Q: The target is the biotin carboxyl carrier protein of acetyl-CoA carboxylase from Nitrospirota.

Target sequence: MNIDEIKEIIAVLKNSGIVEFELEKAGVKVRIKRGKEAWVGSNENDASGNRNPFSGENKAAGQERPAQEVKNLQNKTLIKSPIVGTFYRSPSPDAEPYMEVGSIVKKGQIVCIIEAMKLMNEIESETDGKVVEILAENAHPVEYGEPLFVLEPI

Starting binder: SLPRYRLTMLITPINDPKDYLYVEIEWEGSLERSYGYIMAINEAARDLWADKGPLRVRMRIERLN

Modelled complex:
Amino acid sequence: MNIDEIKEIIAVLKNSGIVEFELEKAGVKVRIKRGKEAWVGSNENDASGNRNPFSGENKAAGQERPAQEVKNLQNKTLIKSPIVGTFYRSPSPDAEPYMEVGSIVKKGQIVCIIEAMKLMNEIESETDGKVVEILAENAHPVEYGEPLFVLEPI
Amino acid sequence: SLPRYRLTMLITPINDPKDYLYVEIEWEGSLERSYGYIMAINEAARDLWADKGPLRVRMRIERLN
């Protein structure tokens, strides 16, 4: 499945009435869903503008077995930029950053935005982890594959 | 034995969030293939909603093995 084929499929789906499409070709599997209903898993009755801040109040009940922490370099993972663009640590200039050093990240949690082609690409973490270092600078360009965050397992 | 990946993207017009495009791509081999997929999907979404104003894009890449 090449890039042009993906664009053609999406273009065909625009007015076709197809709501779900799946194809596997040359070892690449593509699934596309098109809808006019709110995406499942984000349907909240939020009638007012009061949103819960992302106060990550996870009640991880007391894990107190400090593992040996002498092994350091091989246990860390990088979150890298998936595209060329401008790196932002927050959703707007007035908003708090998504992450700080020491923050706990959960899989699926938005950690930053990469702006490209006038699109705000919200990047989700692939794994759980603790932010050890933030390598990219807010409002600065980043390249494909450029390391943005260093995580360590929790 | 080769690395397997899944790219998941959800794209919604900010002014019409019920109108969405969800894309999931799985492949084997190089993580670098994700770049081309992301750019193609972003471009296609802009074309799909050229008259809808700004778009919100969420994405995740996962290793499956």

A: Every structure and binding outcome here is a computed prediction, with no measurement behind it.

Q: The first trial mutates the binder with Tyr20→Leu + Leu31→Gln + Ile38→Glu. What happens?

A: Predicted binding is greatly reduced, so the starting design remains the baseline, the best so far. Leu20 keeps its backbone pairing with target Gly35 but leaves target Lys33, and Gln31 loses the backbone hydrogen bond to target Tyr144. Glu38 puts a charge against the target's nonpolar Pro82 and Ile83, a plausible cost, though the mutations cannot be judged separately.

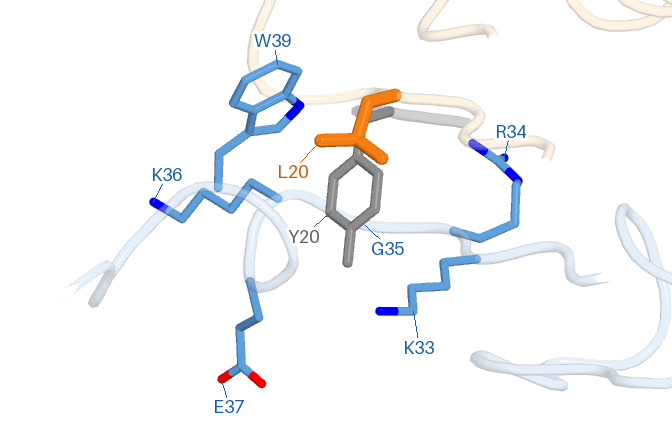
Tyr20→Leu near target Lys33, Arg34, Gly35 and Trp39, with the old side chain gray, the new one orange and target residues blue. These views use one predicted model apiece and draw its polar contacts as dashes; the discussion ignores those that don't recur across predictions.

Q: What about Lys18→Asp + Arg33→Met + Tyr35→Ile?

A: This ranks worse and is dropped. In the binder's loop, Asp18 loses the backbone hydrogen bond to target Glu37, whose like charge may repel it. In the helix, Ile35 still meets target Tyr144 but no longer covers Ile83 and Val84 as tyrosine does. Position 33 has little target contact either way.

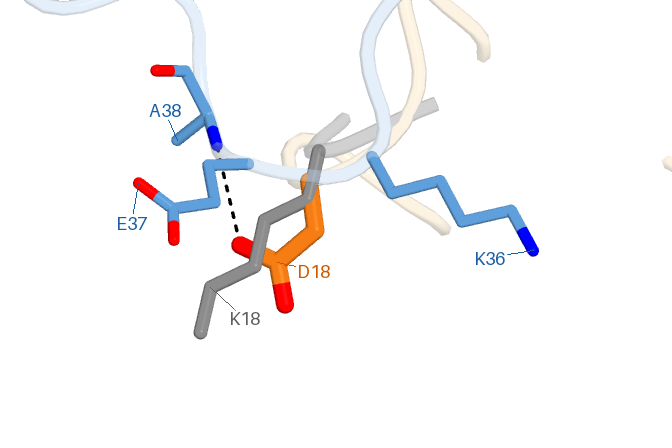
Lys18→Asp beside target Lys36, Glu37 and Ala38.

Q: And Glu43→Gln, in the helix?

A: Predicted binding is unchanged, and the baseline stays. The salt bridge to target Lys7 becomes a hydrogen bond, suggesting that a neutral polar partner is enough.

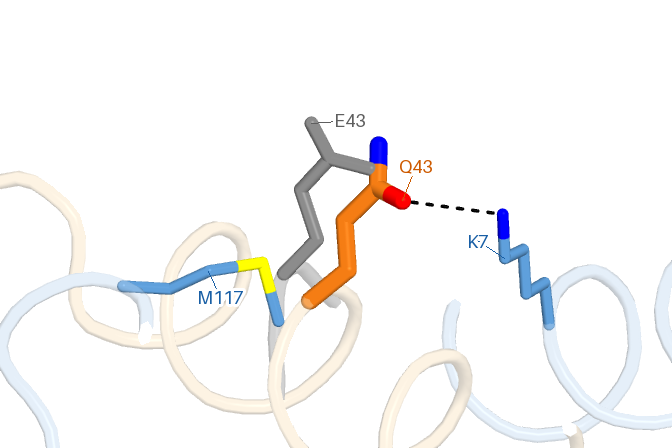
Glu43→Gln with target Lys7 and Met117.

Q: How does Glu28→Val + Glu32→Met + Asn42→Phe fare?

A: Computed binding goes down, so none is kept. Phe42 reaches the target's hydrophobic Ile83 and Met117 but gives up asparagine's hydrogen bond to target Asn121. Met32 stays against target Tyr144 without the former backbone hydrogen bond, while position 28 remains peripheral. Lost polar contacts or the ring's bulk could be responsible.

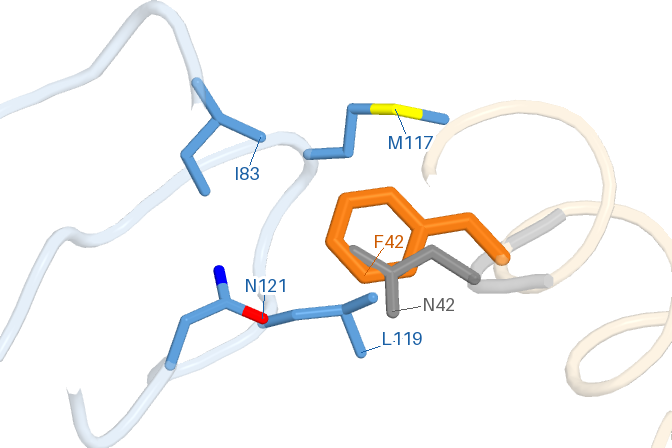
Asn42→Phe among target Ile83, Met117, Leu119 and Asn121.

Q: What does Arg56→Lys + Arg58→His + Met59→Ile do to the binder's third strand?

A: The modelled interface holds about level, leaving the baseline in place. The salt bridges to target Glu122 and Glu124 disappear, although His58 hydrogen-bonds to the latter. Ile59 loses methionine's reach to target Pro82 and Ile123. Backbone pairing with target Glu122 survives, and binder Leu55 gains a backbone bond to target Met120, which may compensate.

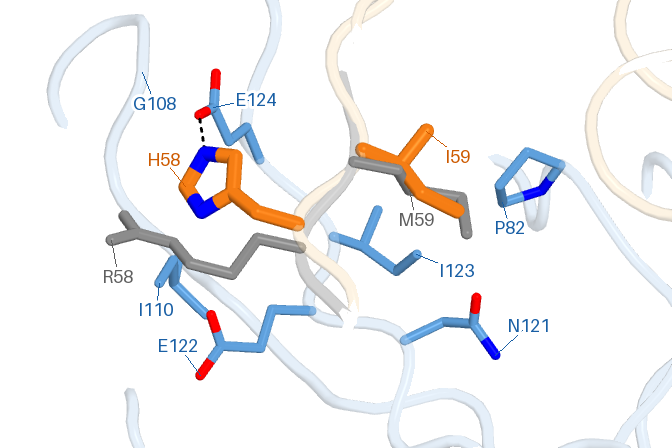
Met59→Ile and Arg58→His near target Pro82, Ile110, Asn121, Glu122 and Glu124.

Q: What follows from Glu24→Gln, in the second strand?

A: The predicted effect is neutral, and it is not adopted. The salt bridge to target Arg31 goes, but the backbone hydrogen bonding to that residue remains and appears to matter more.

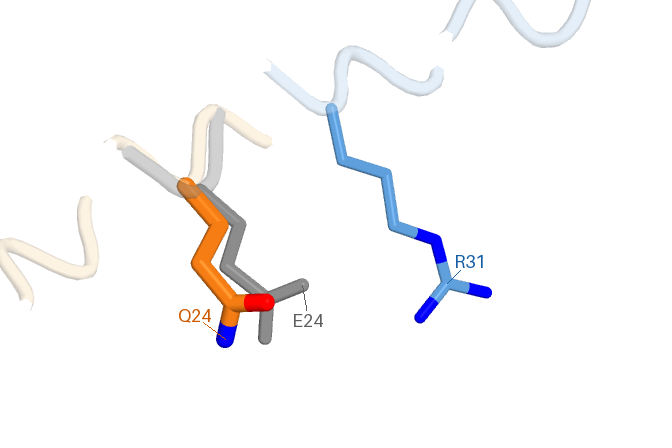
Glu24→Gln opposite target Arg31.

Q: And Tyr22→Leu, on the same strand?

A: It ranks about the same, so tyrosine stays. Leucine preserves both the backbone pairing and the side-chain contact with target Lys33, so the aromatic ring seems dispensable.

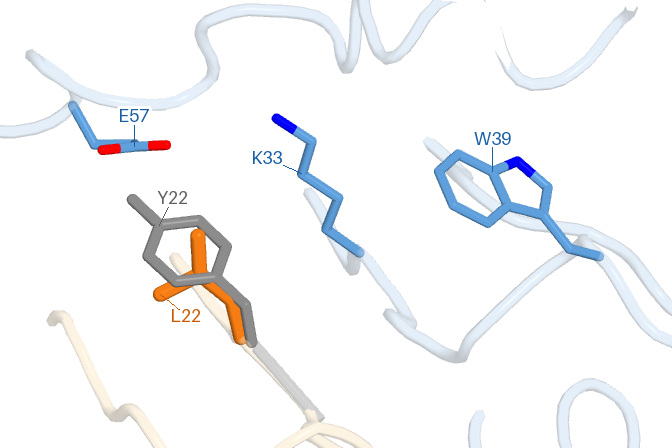
Tyr22→Leu with target Lys33, Trp39 and Glu57.

Q: What is the result of Leu31→Glu?

A: Predicted binding is improved, and this becomes the baseline. The contacts do not explain why: at this helix position, leucine's backbone hydrogen-bonds to target Tyr144, whereas glutamate only grazes it. Polarity alone is not an established explanation, since glutamine here belongs to an earlier combination that fares badly.

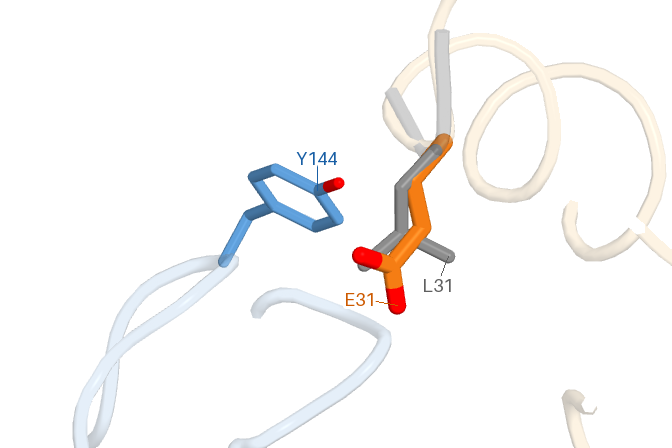
Leu31→Glu beside target Tyr144.

Q: How about Trp49→Phe?

A: Computed binding stays about where it is, as does the baseline. Either ring merely brushes target Arg34, so there is little direct contact to lose.

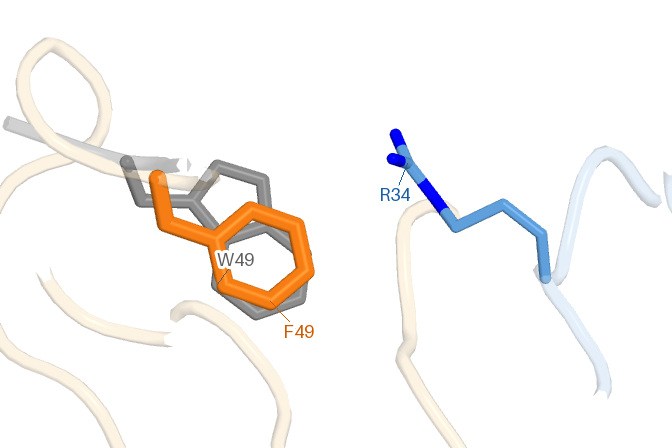
Trp49→Phe near target Arg34.

Q: What comes of Tyr37→Phe?

A: The predicted effect is negligible, and it is set aside. Tyrosine rests against Ile3 and Ile6 in the target's helix, while phenylalanine keeps only Ile6. The hydroxyl appears unnecessary on this nonpolar surface.

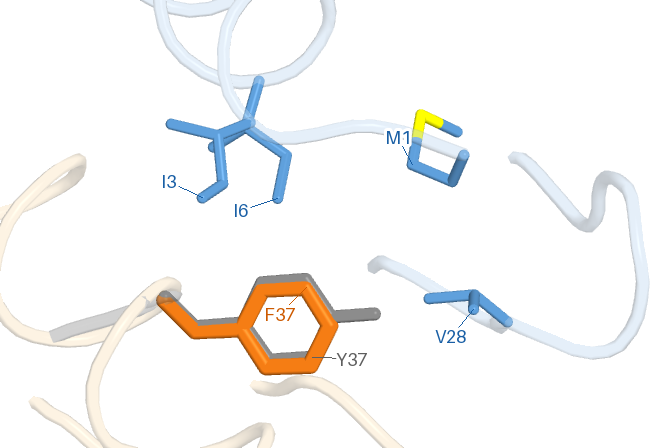
Tyr37→Phe facing target Ile3 and Ile6.

Q: And Glu26→Gly?

A: Predicted binding is essentially unchanged, so the baseline stands. This strand position meets target Lys29 through backbone hydrogen bonding, which glycine maintains without a side chain.

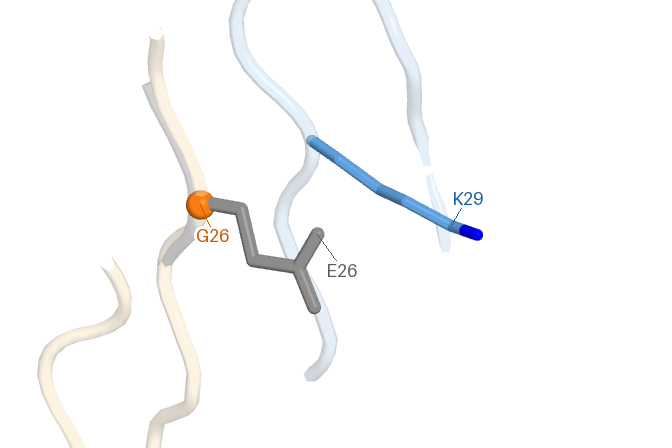
Glu26→Gly opposite target Lys29.

Q: What happens with Lys18→His + Ile41→Phe + Arg46→Trp?

A: The modelled interface deteriorates, and the set is discarded. Phe41 presses more closely against target Ile6 and Ile10, and Trp46 spreads from target Leu119 onto Met117 and Lys118. However, His18 loses the backbone bond to target Lys36, and binder Val23 and Ala40 part from target Ile32 and Lys7. The large rings may disturb the surrounding fit, though no mutation is isolated.

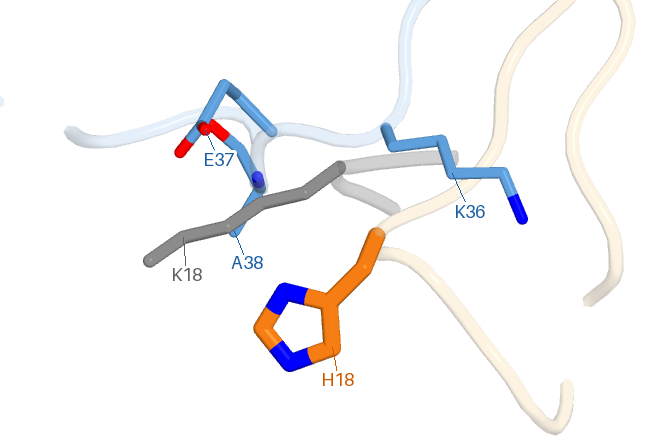
Lys18→His beside target Lys36, Glu37 and Ala38.

Q: What about Asp19→Ser, in the same loop as Lys18?

A: It ranks level with the baseline and is not retained. Aspartate forms salt bridges with target Arg34 and Lys36, while serine only skims Gly35. Those charge pairs apparently contribute little, perhaps because water competes for them.

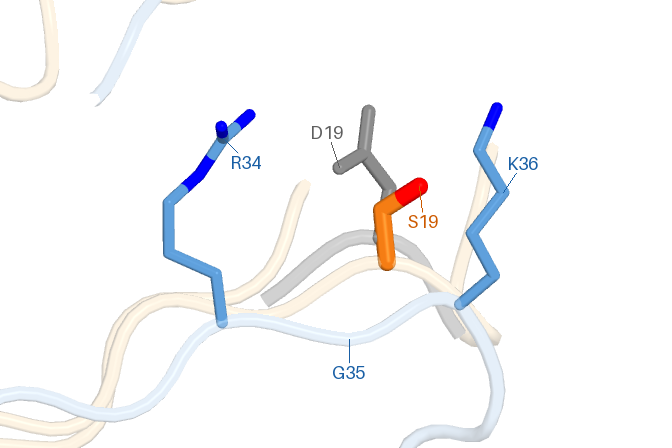
Asp19→Ser near target Arg34, Gly35 and Lys36.

Q: How does Tyr37→Val compare?

A: Computed binding hardly moves, so Tyr37 remains. Like phenylalanine, valine lets go of target Ile3 but stays against Ile6, suggesting that a small hydrophobic group suffices.

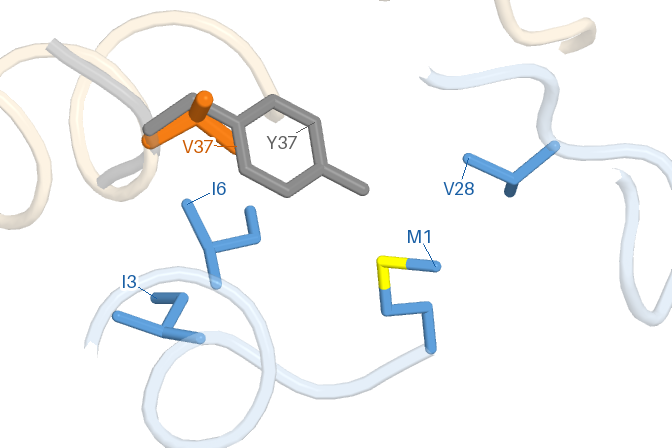
Tyr37→Val facing target Ile3 and Ile6.

Q: And Ile38→Asn, next along the helix?

A: The predicted effect is strongly negative, and isoleucine is kept. Asparagine still touches target Ile83 but loses Pro82. Binder Asn42 also loses its hydrogen bond to target Asn121, and binder Arg46 leaves target Leu119. This patch probably needs a hydrophobic partner, which would also fit the large drop in the trial containing Glu38.

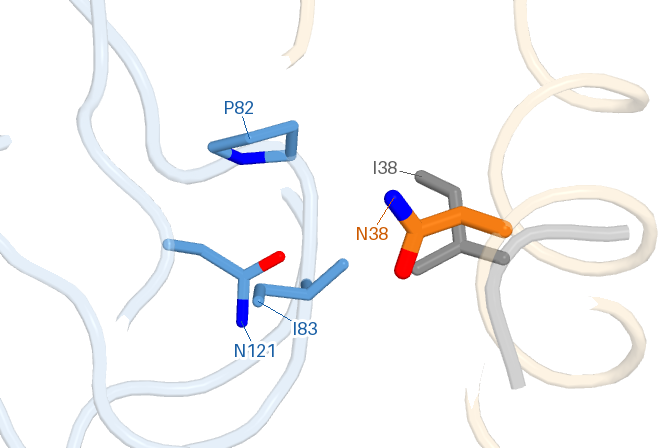
Ile38→Asn with target Pro82, Ile83 and Asn121.

Q: What does Glu24→Met give?

A: Predicted binding is about the same, with no change of baseline. Methionine lies along target Lys29 and Arg31 in place of the salt bridge, and backbone pairing persists. As with glutamine, the charge seems optional.

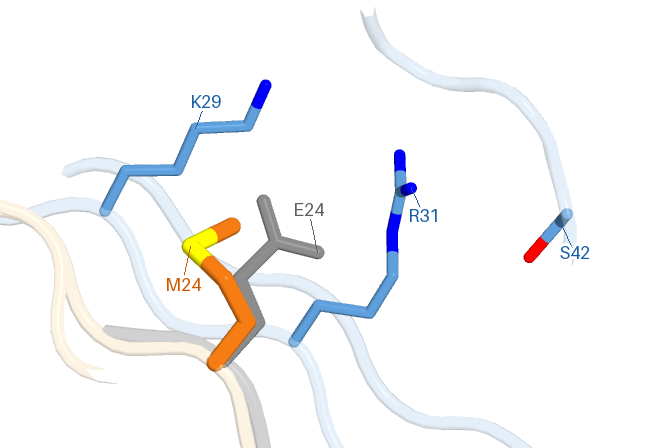
Glu24→Met alongside target Lys29 and Arg31.

Q: What about Ile61→Val, in the third strand?

A: Computed binding goes up, making this the new baseline, with Glu31 carried along. Both side chains make only glancing contact with target Pro82 and Glu126, but neighbouring binder Arg60 now reaches target Ser125. The smaller residue may let the strand settle closer, though the contacts offer little evidence.

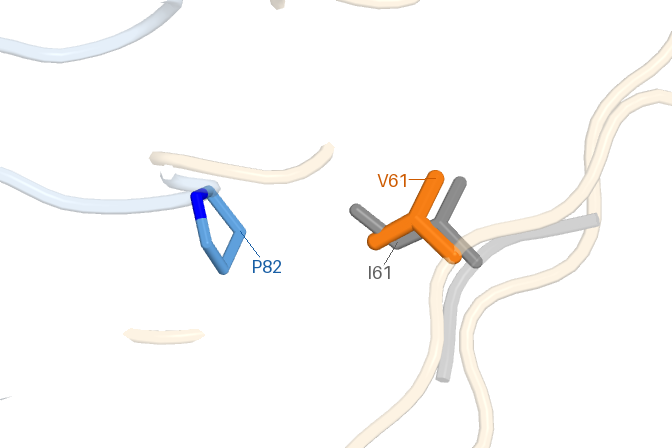
Ile61→Val near target Pro82.

Q: How does Glu24→His + Asn42→Leu + Trp49→Phe turn out?

A: The modelled interface improves, and all three join the baseline. Leu42 trades the hydrogen bond to target Asn121 for contact with Met117 while staying on Leu119, a good chemical match for those nonpolar target residues. His24 keeps the backbone pairing with target Arg31, and Phe49 remains peripheral. Elsewhere, binder Glu31 gains a salt bridge to target Lys80, and binder Arg46 hydrogen-bonds to the backbone of target Met117.

Leu42 is a plausible contributor, given the earlier neutral results at positions 24 and 49, but it is never tested alone. Phe42 appears in a set that ranks worse, so hydrophobicity alone may not be enough.

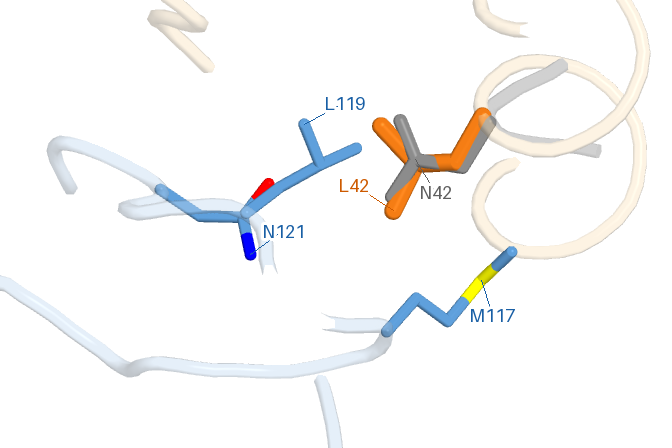
Asn42→Leu among target Met117, Leu119 and Asn121.

Q: And Glu28→Asp + Tyr35→Leu + Phe49→Tyr?

A: The predicted effect is about nil, so the baseline is unaltered. Leu35 loses target Val84 but retains Tyr144 and Ile83, the latter of which the earlier Ile35 misses. Positions 28 and 49 still hardly meet the target.

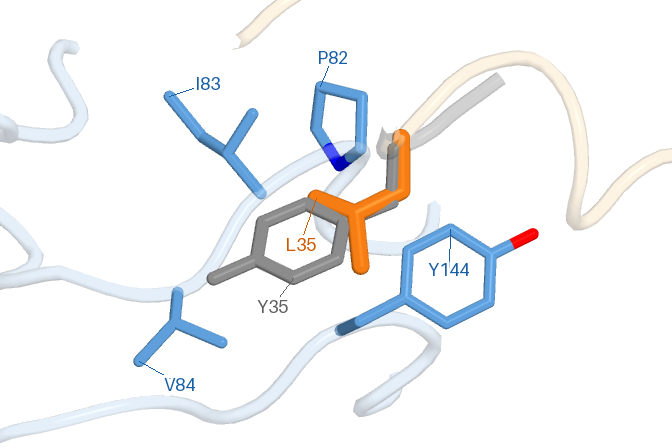
Tyr35→Leu with target Pro82, Ile83, Val84 and Tyr144.

Q: Which design is best overall?

A: The one carrying Glu24→His + Leu31→Glu + Asn42→Leu + Trp49→Phe + Ile61→Val. It ranks far better than the start, and its interface is predicted with confidence.

Final binder: SLPRYRLTMLITPINDPKDYLYVHIEWEGSEERSYGYIMAILEAARDLFADKGPLRVRMRVERLN

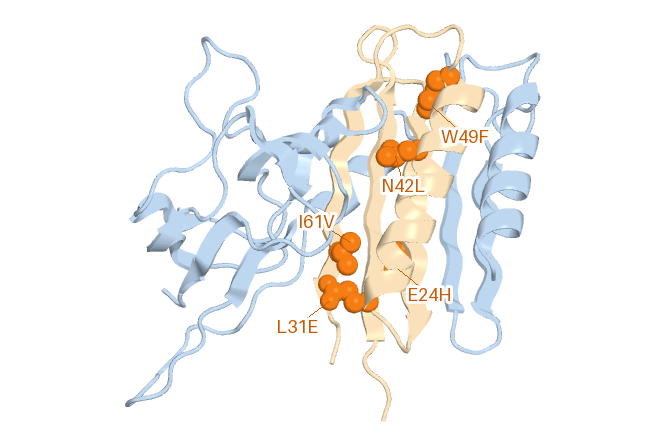
The final complex, with the target pale blue, the binder pale orange and the side chains that differ from the start as orange spheres.

Q: What does this target want from a binder?

A: The predictions favor a hydrophobic helix face supported by backbone pairing on two strands. The clearest requirement is a nonpolar residue at binder position 38, such as isoleucine, against target Pro82 and Ile83. Around it, the best design places Tyr35 over target Ile83, Val84 and Tyr144, Leu42 against target Met117 and Leu119, and Ile41, Ala44 and Leu48 against target Ile10. Binder position 37 accepts small or aromatic side chains against target Ile6.

Binder residues 20 to 26 pair with the target stretch from Lys29 to Gly35, while Val57 and Met59 pair with target Glu122 and Glu124. Positions 22, 24 and 26 tolerate varied side chains with that pairing intact, and the salt bridges from positions 19, 24, 43, 56 and 58 appear replaceable. At the margins, Glu31 and Val61 each improve predicted binding, for less certain reasons.

Above all, the predictions argue against a polar or charged residue at binder position 38. More tentatively, since the evidence comes from combinations, they discourage replacing Lys18 or adding bulky rings at positions 41, 42 and 46, even where those rings make new contacts.